The target is translation initiation factor 5A from Methanococcus aeolicus.

Target sequence: MPGTKPVELGSLKVGQYIVIDEVPCRIVDMTKSKPGKHGGAKIRLTAMGLFENVKKEHVGPTSSRADVPLIDKRKGQVLSIMGDLVQIMDLETFDTLEIPMPEDVEEIDSGMEVEYFEAVGRYKITRVISK

Starting antibody Fv, numbered sequentially along each chain: VH: QVQLVQSGAEVKKPGASVKVSCKGSGYTYKSYRMHWVRQAPGQRLEWIGEINPITGTAKYNQKFKGRVTLTVDISASTAYMELSSLRSEDTAVYYCARIAAPKKPGLDIWGQGTLVTVSS VL: DVVMTQSPLSLPVTPGEPASISCRSSQSLLIPLGINLLNWYLQKPGQSPQLLIYGASNRASGVPDRFSGSGSGTDFTLKISRVEAEDVGVYYCMQRLQGTWTFGQGTKVEIK

This is the structural model for those sequences.
């Protein structure tokens, strides 16, 4: 999957990222257990979608493969508000982007500086840096 | 010295694929997106796409989506453009080009170009 | 896509003469911060393109001051105050609004 790298499931911790069912997520809960005398250690984790408001669960051996999204954190300036989309300009490249209005961020308006990220070819505004 | 060096010329038959490499040197590779542009004989420059070296994800000119794949090998500071299902109209010089220094947007460093010839 | 239209497409000049190239876009390239998302490139015979102007009017590093860019919105001009023999080649304007970049047809400047 483009925009991801493989890791061992057992190397992940709460607050890190994982792709579950092609959905990039942030891990919010994680438990290790060793079932039975002959079973290998297993991990049960709960994660929240980075872009979707969804909860994902995953269970697997600590040695199993997991994919993690590569994250590019960037800064932009808001150019305009276009209904449910925010037009921003990246402050390093001056590329313009149309990104969904975030539900969990302070009211965003033209001229504000925001932090956003790219992962797996998708974008999300995460906070207002300055008004 | 900031430099982009591309792989050599290629001759292909219709229906084949080509993969052009572009090695960067003299700069912090991750800090600059890589673009690909082509020029058919006697035609205008045509933007193919860009790749983000941090995420390995690309944006494509819609004209080429489905036939072009951009990739990057960060450890080798090398970008690749693969074009499949080649047609005679894909005969062109293919360039890689880097964005200028931050806050000065433009393609300021270009590779030498790779001629790809598609003929029966 | 934003369509970029250059005129003239062929521009024969005498060394020492001024030259002027027009570029028009099908959409405004001016964003609210007063920035025009338009660049100019020169491709000399047998060479890769080179950046001349970014942001409609800013010369790239190493570009002689005889080159100047002007204009805003949909109408842009590149001027060479006094053409030299080394200035021959094809000049392209390019827009960078939105995620798809497009070039003009090119203007071939040649010595007559």

However plausible they look, all the structures and binding effects here are computed, not measured.

Trial 1, heavy p.Lys103Thr with light p.Leu33Gln, scores below the starting design, our current lead. Heavy Lys103 rests against target Phe94, and light Leu33 against target Met89. Shorter or more polar replacements may suit these hydrophobic partners less well, but the variant's placement is uncertain.

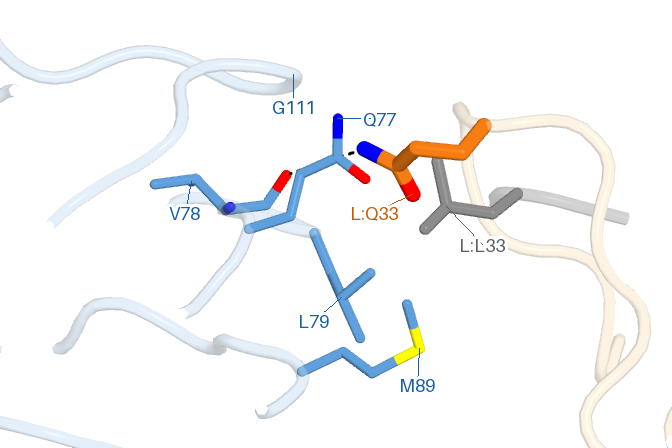
Light p.Leu33Gln near target Gln77, Leu79 and Met89, with the old side chain gray, the new one orange and target residues blue. Dashes in these pictures mark polar contacts in a single prediction; the text goes by what most predictions agree on, which may be fewer bonds.

In trial 2, heavy p.Glu50Tyr and p.Thr55His, predicted affinity falls. Heavy Glu50 sits near the like charge of target Asp95, while heavy Thr55 touches target Asp72 and hydrogen-bonds to Glu118. Losing that bond might outweigh any relief from repulsion, though the new contacts are unresolved.

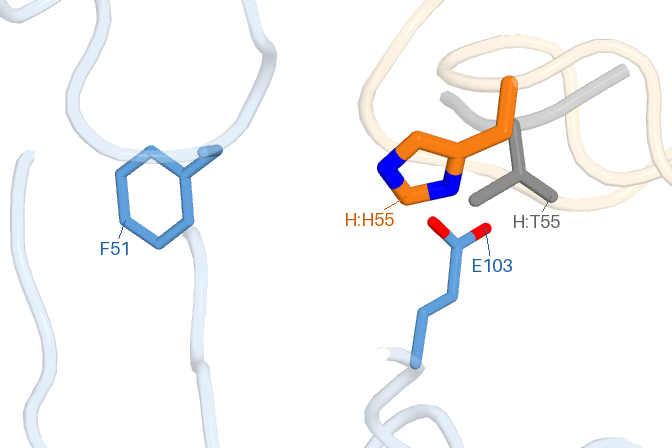
Heavy p.Thr55His near target Phe51 and Glu103, with the old binder overlaid on the new pose.

Trial 3 pairs heavy p.Lys103Gly with light p.Arg96Ser and is predicted to bind worse. Light Arg96, in CDR-L3, forms a salt bridge with target Asp95 and a hydrogen bond to the target Thr93 backbone. We have no dependable new structure, but serine lacks both arginine's reach and its charge.

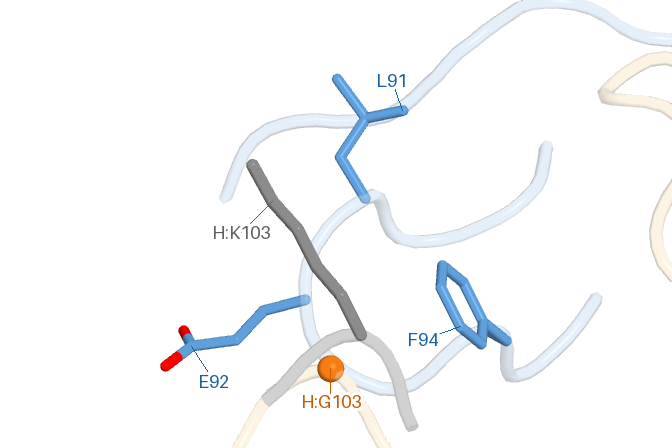
Heavy p.Lys103Gly beside target Leu91, Glu92 and Phe94.

Trial 4 combines heavy p.Lys103Glu and p.Pro105Trp with light p.Ile31Tyr and p.Arg96Lys, and scores about level with the current lead, which stays. Light Lys96 keeps both of arginine's interactions, and heavy Trp105, like proline, lies against target Phe94. Heavy Glu103 leaves that ring, and light residues 31 and 33 lose target Met89. New contacts, including a salt bridge from heavy Arg33 to target Asp72, may compensate.

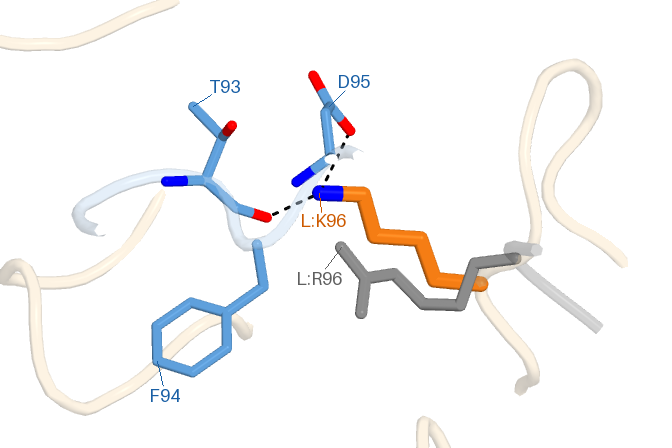
Light p.Arg96Lys with target Thr93, Phe94 and Asp95.

Trial 5, heavy p.Lys59Tyr and p.Lys103Phe, brings a large predicted loss. Heavy Lys59 only grazes target Tyr123, and phenylalanine might seem a natural partner for target Phe94. The old contacts don't explain the drop, and the new ones are uncertain.

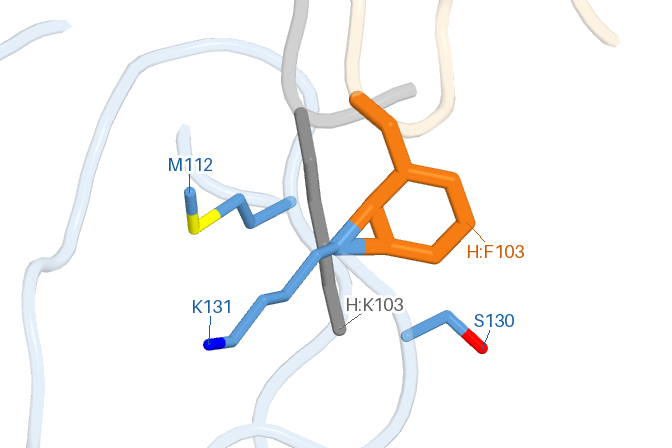
Heavy p.Lys103Phe near target Met112, Ser130 and Lys131, with the old binder overlaid on the new pose.

Trial 6, heavy p.Ile54Pro with light p.Leu33Asp, is predicted to diminish binding sharply. The original residues lean on target Asp72 and Met89, respectively. Without a reliable pose, we can only infer that proline distorts CDR-H2, or that a charge is unwelcome beside methionine.

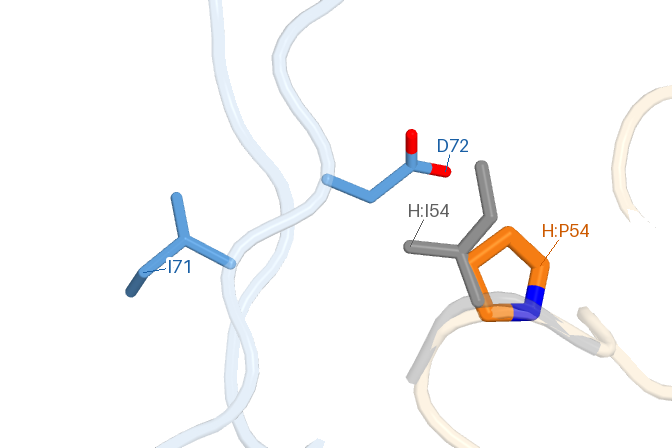
Heavy p.Ile54Pro beside target Ile71 and Asp72.

Trial 7 makes heavy p.Thr55Ala, p.Thr57Lys, p.Lys59Asn and p.Pro105His, and scores far below the current lead. Both threonines hydrogen-bond to target Glu118, and the proline meets target Phe94. Disturbing both patches together could be costly, although the variant cannot be placed with confidence.

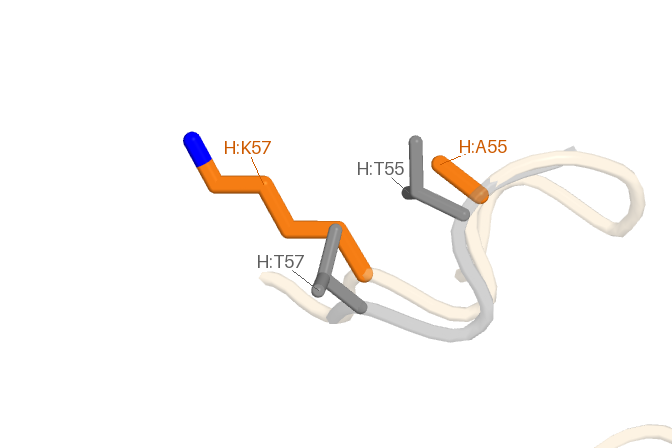
Heavy p.Thr55Ala and p.Thr57Lys, with the old binder overlaid on the new pose and no target residue close enough to draw.

With trial 8, heavy p.Thr57Tyr and p.Pro102Lys plus light p.Leu33Ser and p.Arg96Asn, predicted affinity falls. Heavy Pro102 merely brushes target Glu92, but the other three positions engage target Glu118, Met89 and Asp95. The new arrangement is unclear, and smaller, neutral light-chain residues probably sacrifice packing and the salt bridge.

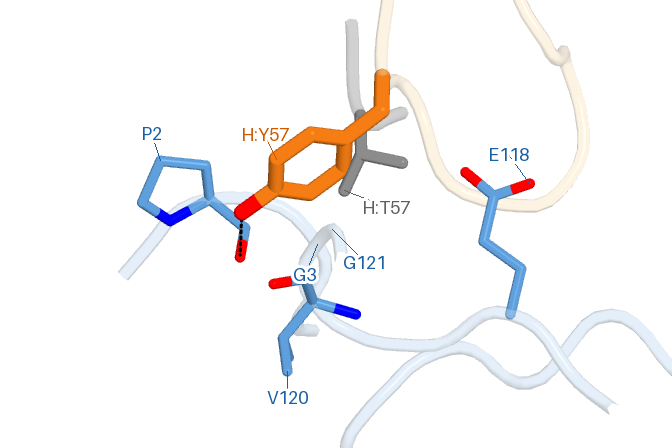
Heavy p.Thr57Tyr near target Pro2, Glu118 and Val120.

Trial 9, heavy p.Lys103Asn with light p.Trp101Tyr, is predicted to bind far worse. Asparagine offers target Phe94 less hydrocarbon than lysine does, and light Trp101 has no stable target contact to lose. With no trustworthy pose, the size of the loss remains unexplained.

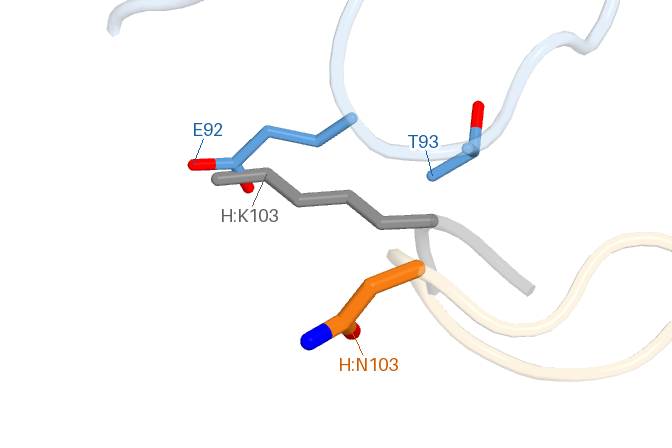
Heavy p.Lys103Asn near target Glu92 and Thr93, with the old binder overlaid on the new pose.

Trial 10 takes heavy p.Asn52Ser and p.Ile54Thr with light p.Ile31Val and p.Gln98Asn, for a predicted loss. Heavy Asn52 hydrogen-bonds to target Asp72 and Glu118, light Ile31 touches target Met89, and light Gln98 skims target Thr96. All four side chains shrink and some may fall short of their partners, though their new positions are uncertain.

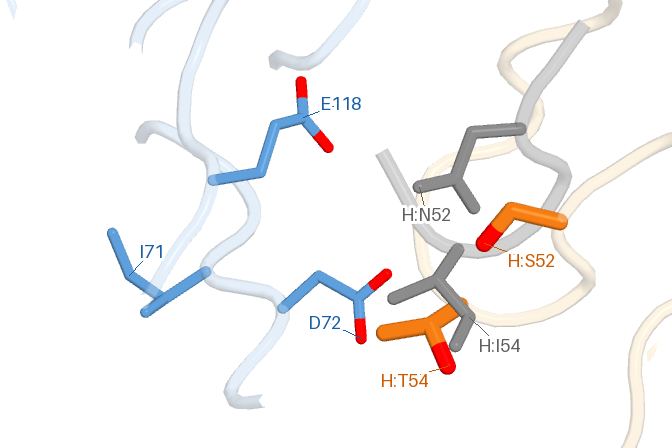
Heavy p.Ile54Thr and p.Asn52Ser with target Ile71, Asp72 and Glu118.

Trial 11, heavy p.Ile54Val and p.Thr57Glu with light p.Arg96Gly and p.Gln98Asn, scores far below the current lead. No convincing pose emerges. In the old geometry, heavy Glu57 would face the like charge of target Glu118, and light Gly96 could not bridge to target Asp95; either could hurt.

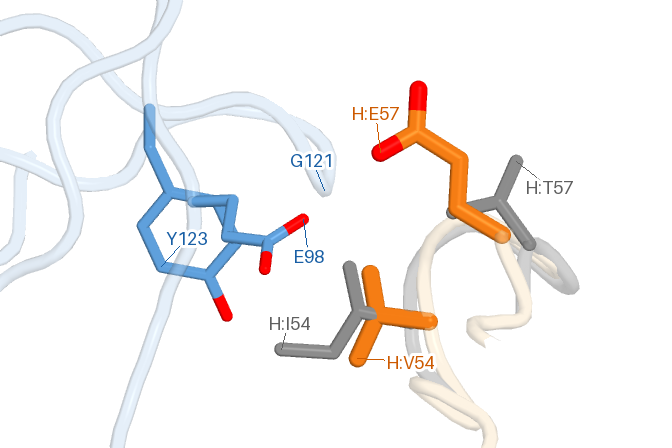
Heavy p.Ile54Val and p.Thr57Glu near target Glu98, Gly121 and Tyr123, with the old binder overlaid on the new pose.

Trial 12, heavy p.Lys103Gly with light p.Gln98Asn, is predicted to boost binding. Heavy residue 103 trades its contact with target Phe94 for a backbone-to-backbone hydrogen bond with target Glu92, perhaps helped by glycine's flexibility. Light Asn98 turns a glancing contact with target Thr96 into hydrogen bonding. Both substitutions appear in earlier losses, so their company evidently matters, and neither is tested alone. This becomes the current lead.

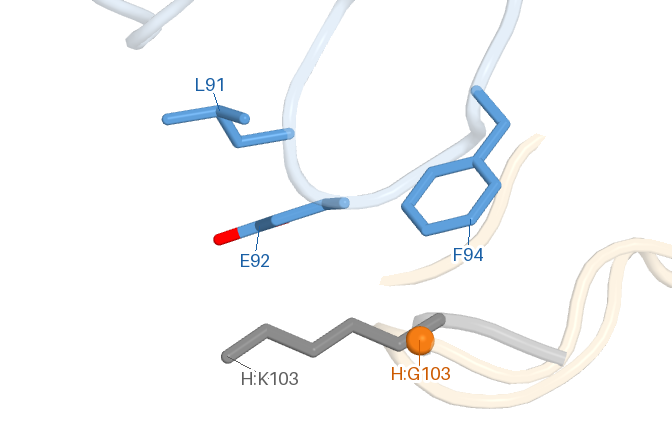
Heavy p.Lys103Gly with target Leu91, Glu92 and Phe94.

Trial 13 adds heavy p.Ser31Asp, p.Ile54Val and p.Pro102Tyr with light p.Gly34Asn, and predicted affinity rises slightly. Heavy Val54 still meets target Asp72, while heavy Tyr102 only brushes target Leu91 and Glu92, replacing proline's firmer contact with the latter. The other two positions make no lasting contact. Elsewhere, heavy Pro105 gains target Thr93 and light Ile31 loses target Leu79. No clear cause stands out, but all four carry forward.

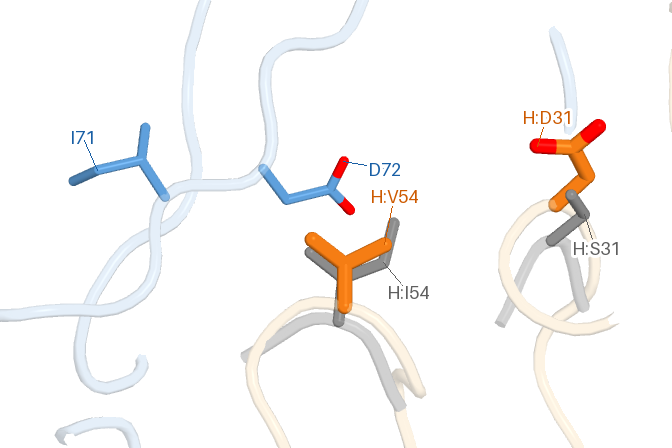
Heavy p.Ile54Val and p.Ser31Asp, shown with target Ile71 and Asp72.

Trial 14, heavy p.Lys30Thr, p.Thr57Arg, p.Ala101Gly and p.Asp108Gly, scores above the current lead and replaces it. Heavy residue 57 exchanges its hydrogen bond to target Glu118 for a salt bridge and leaves target Val120. The other three new residues have no steady partner. Heavy Arg33 and Asn52 release target Glu118, the arginine settles against target Glu92 and Thr93, and heavy Glu50 no longer crowds target Asp95. Better charge matching may underlie the shared gain.

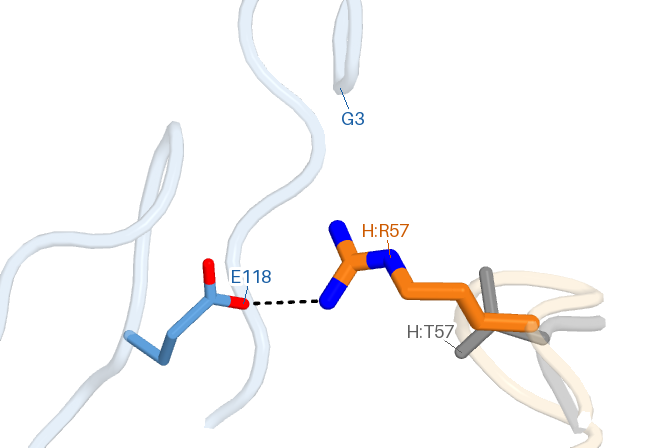
Heavy p.Thr57Arg near target Gly3 and Glu118, with the old binder overlaid on the new pose.

For trial 15, heavy p.Arg33Asp, p.Thr55Lys and p.Pro105Leu with light p.Ile35Leu, predicted affinity falls steeply. At heavy 33, a salt bridge with target Glu92 becomes a meeting of two negative charges, a likely cost. Heavy Lys55 bridges to target Glu118, but heavy Arg57 loses that same bridge. Similarly, heavy Leu105 reaches target Met89 while light residues 31 and 35 loosen their hold on it.

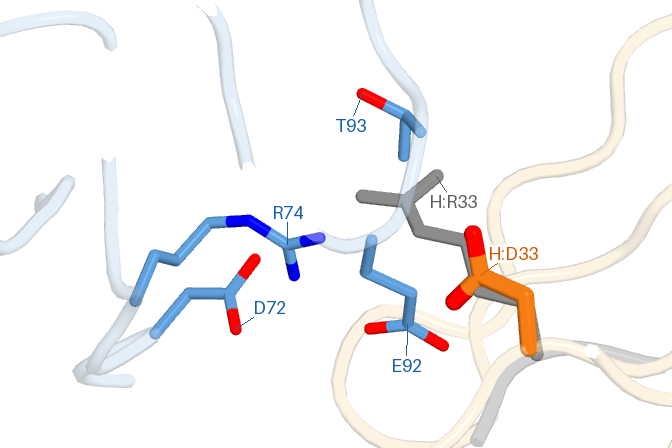
Heavy p.Arg33Asp among target Asp72, Arg74, Glu92 and Thr93.

Trial 16, heavy p.Tyr29Phe with light p.Trp101Phe, gives a predicted gain and becomes the current lead. Neither position steadily touches the target before or after, so the effect is presumably indirect, perhaps through loop shape. Heavy Tyr102 gains target Lys75, and light Ile31 and Leu37 gather on target Phe94. Meanwhile, light Ile31 leaves target Met89, and light Arg96 loses its salt bridge with target Asp95.

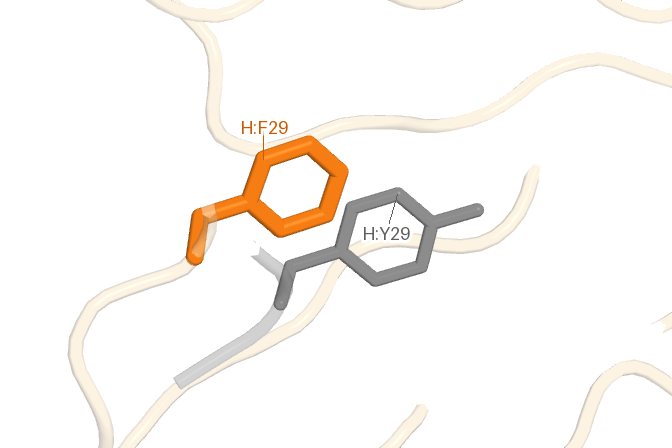
Heavy p.Tyr29Phe, with no target residue close enough to draw.

Trial 17, heavy p.Asp31Tyr and p.Tyr32His, is predicted to bind worse and is set aside. Both CDR-H1 positions only graze target Glu92, before and after, so the contacts don't account for the loss.

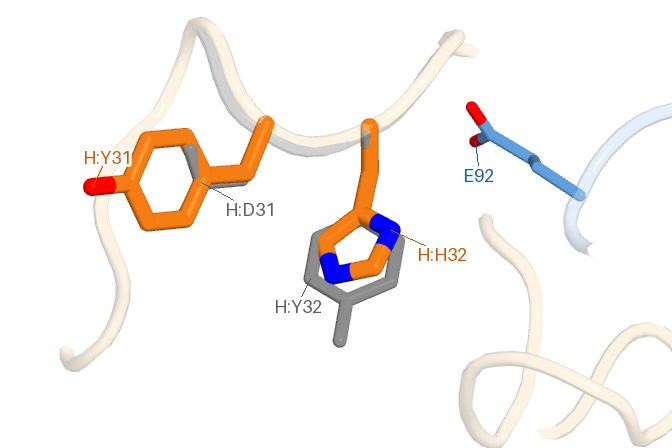
Heavy p.Asp31Tyr and p.Tyr32His near target Glu92.

The best design, from trial 16, also keeps the substitutions of trials 12, 13 and 14. It has a confidently modelled interface and is predicted to bind far better than the start.

Final sequence: VH: QVQLVQSGAEVKKPGASVKVSCKGSGYTFTDYRMHWVRQAPGQRLEWIGEINPVTGRAKYNQKFKGRVTLTVDISASTAYMELSSLRSEDTAVYYCARIAGYGKPGLGIWGQGTLVTVSS VL: DVVMTQSPLSLPVTPGEPASISCRSSQSLLIPLNINLLNWYLQKPGQSPQLLIYGASNRASGVPDRFSGSGSGTDFTLKISRVEAEDVGVYYCMQRLNGTFTFGQGTKVEIK

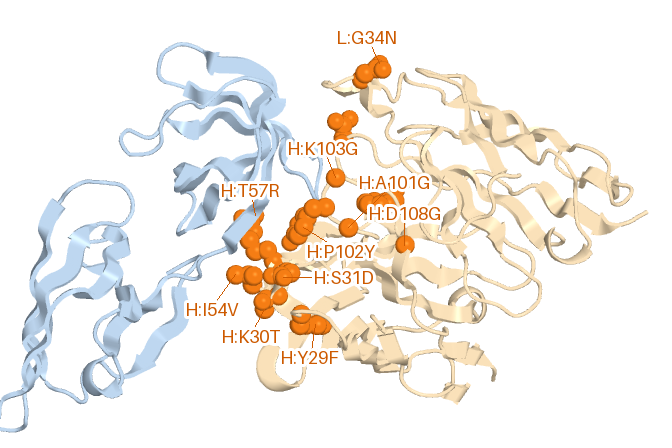
The final complex, with the target pale blue, the binder pale orange and side chains that differ from the start as orange spheres.

So what does this target want? The predictions favor hydrophobic cover for target Phe94, Met89 and Leu79, supplied by heavy Pro105 and light Ile31, Pro32, Leu33, Ile35 and Leu37. Along target Leu91 to Thr93, they favor long, positive hydrogen-bond donors at heavy 33 and light 96, with packing from heavy Ile99 and Tyr102. Glycine fits at heavy 103, where it ends up bonded to the target Leu91 backbone. At target Asp72, they favor a hydrogen-bonding asparagine at heavy 52 and a branched hydrophobic residue at heavy 54. Phenylalanines at heavy 29 and light 101, tested as a pair, seem to help indirectly.

The predictions argue against acids at heavy 33 or 57, polar residues at light 33 and short side chains at light 96. Because every substitution comes with others, each of these preferences remains an inference.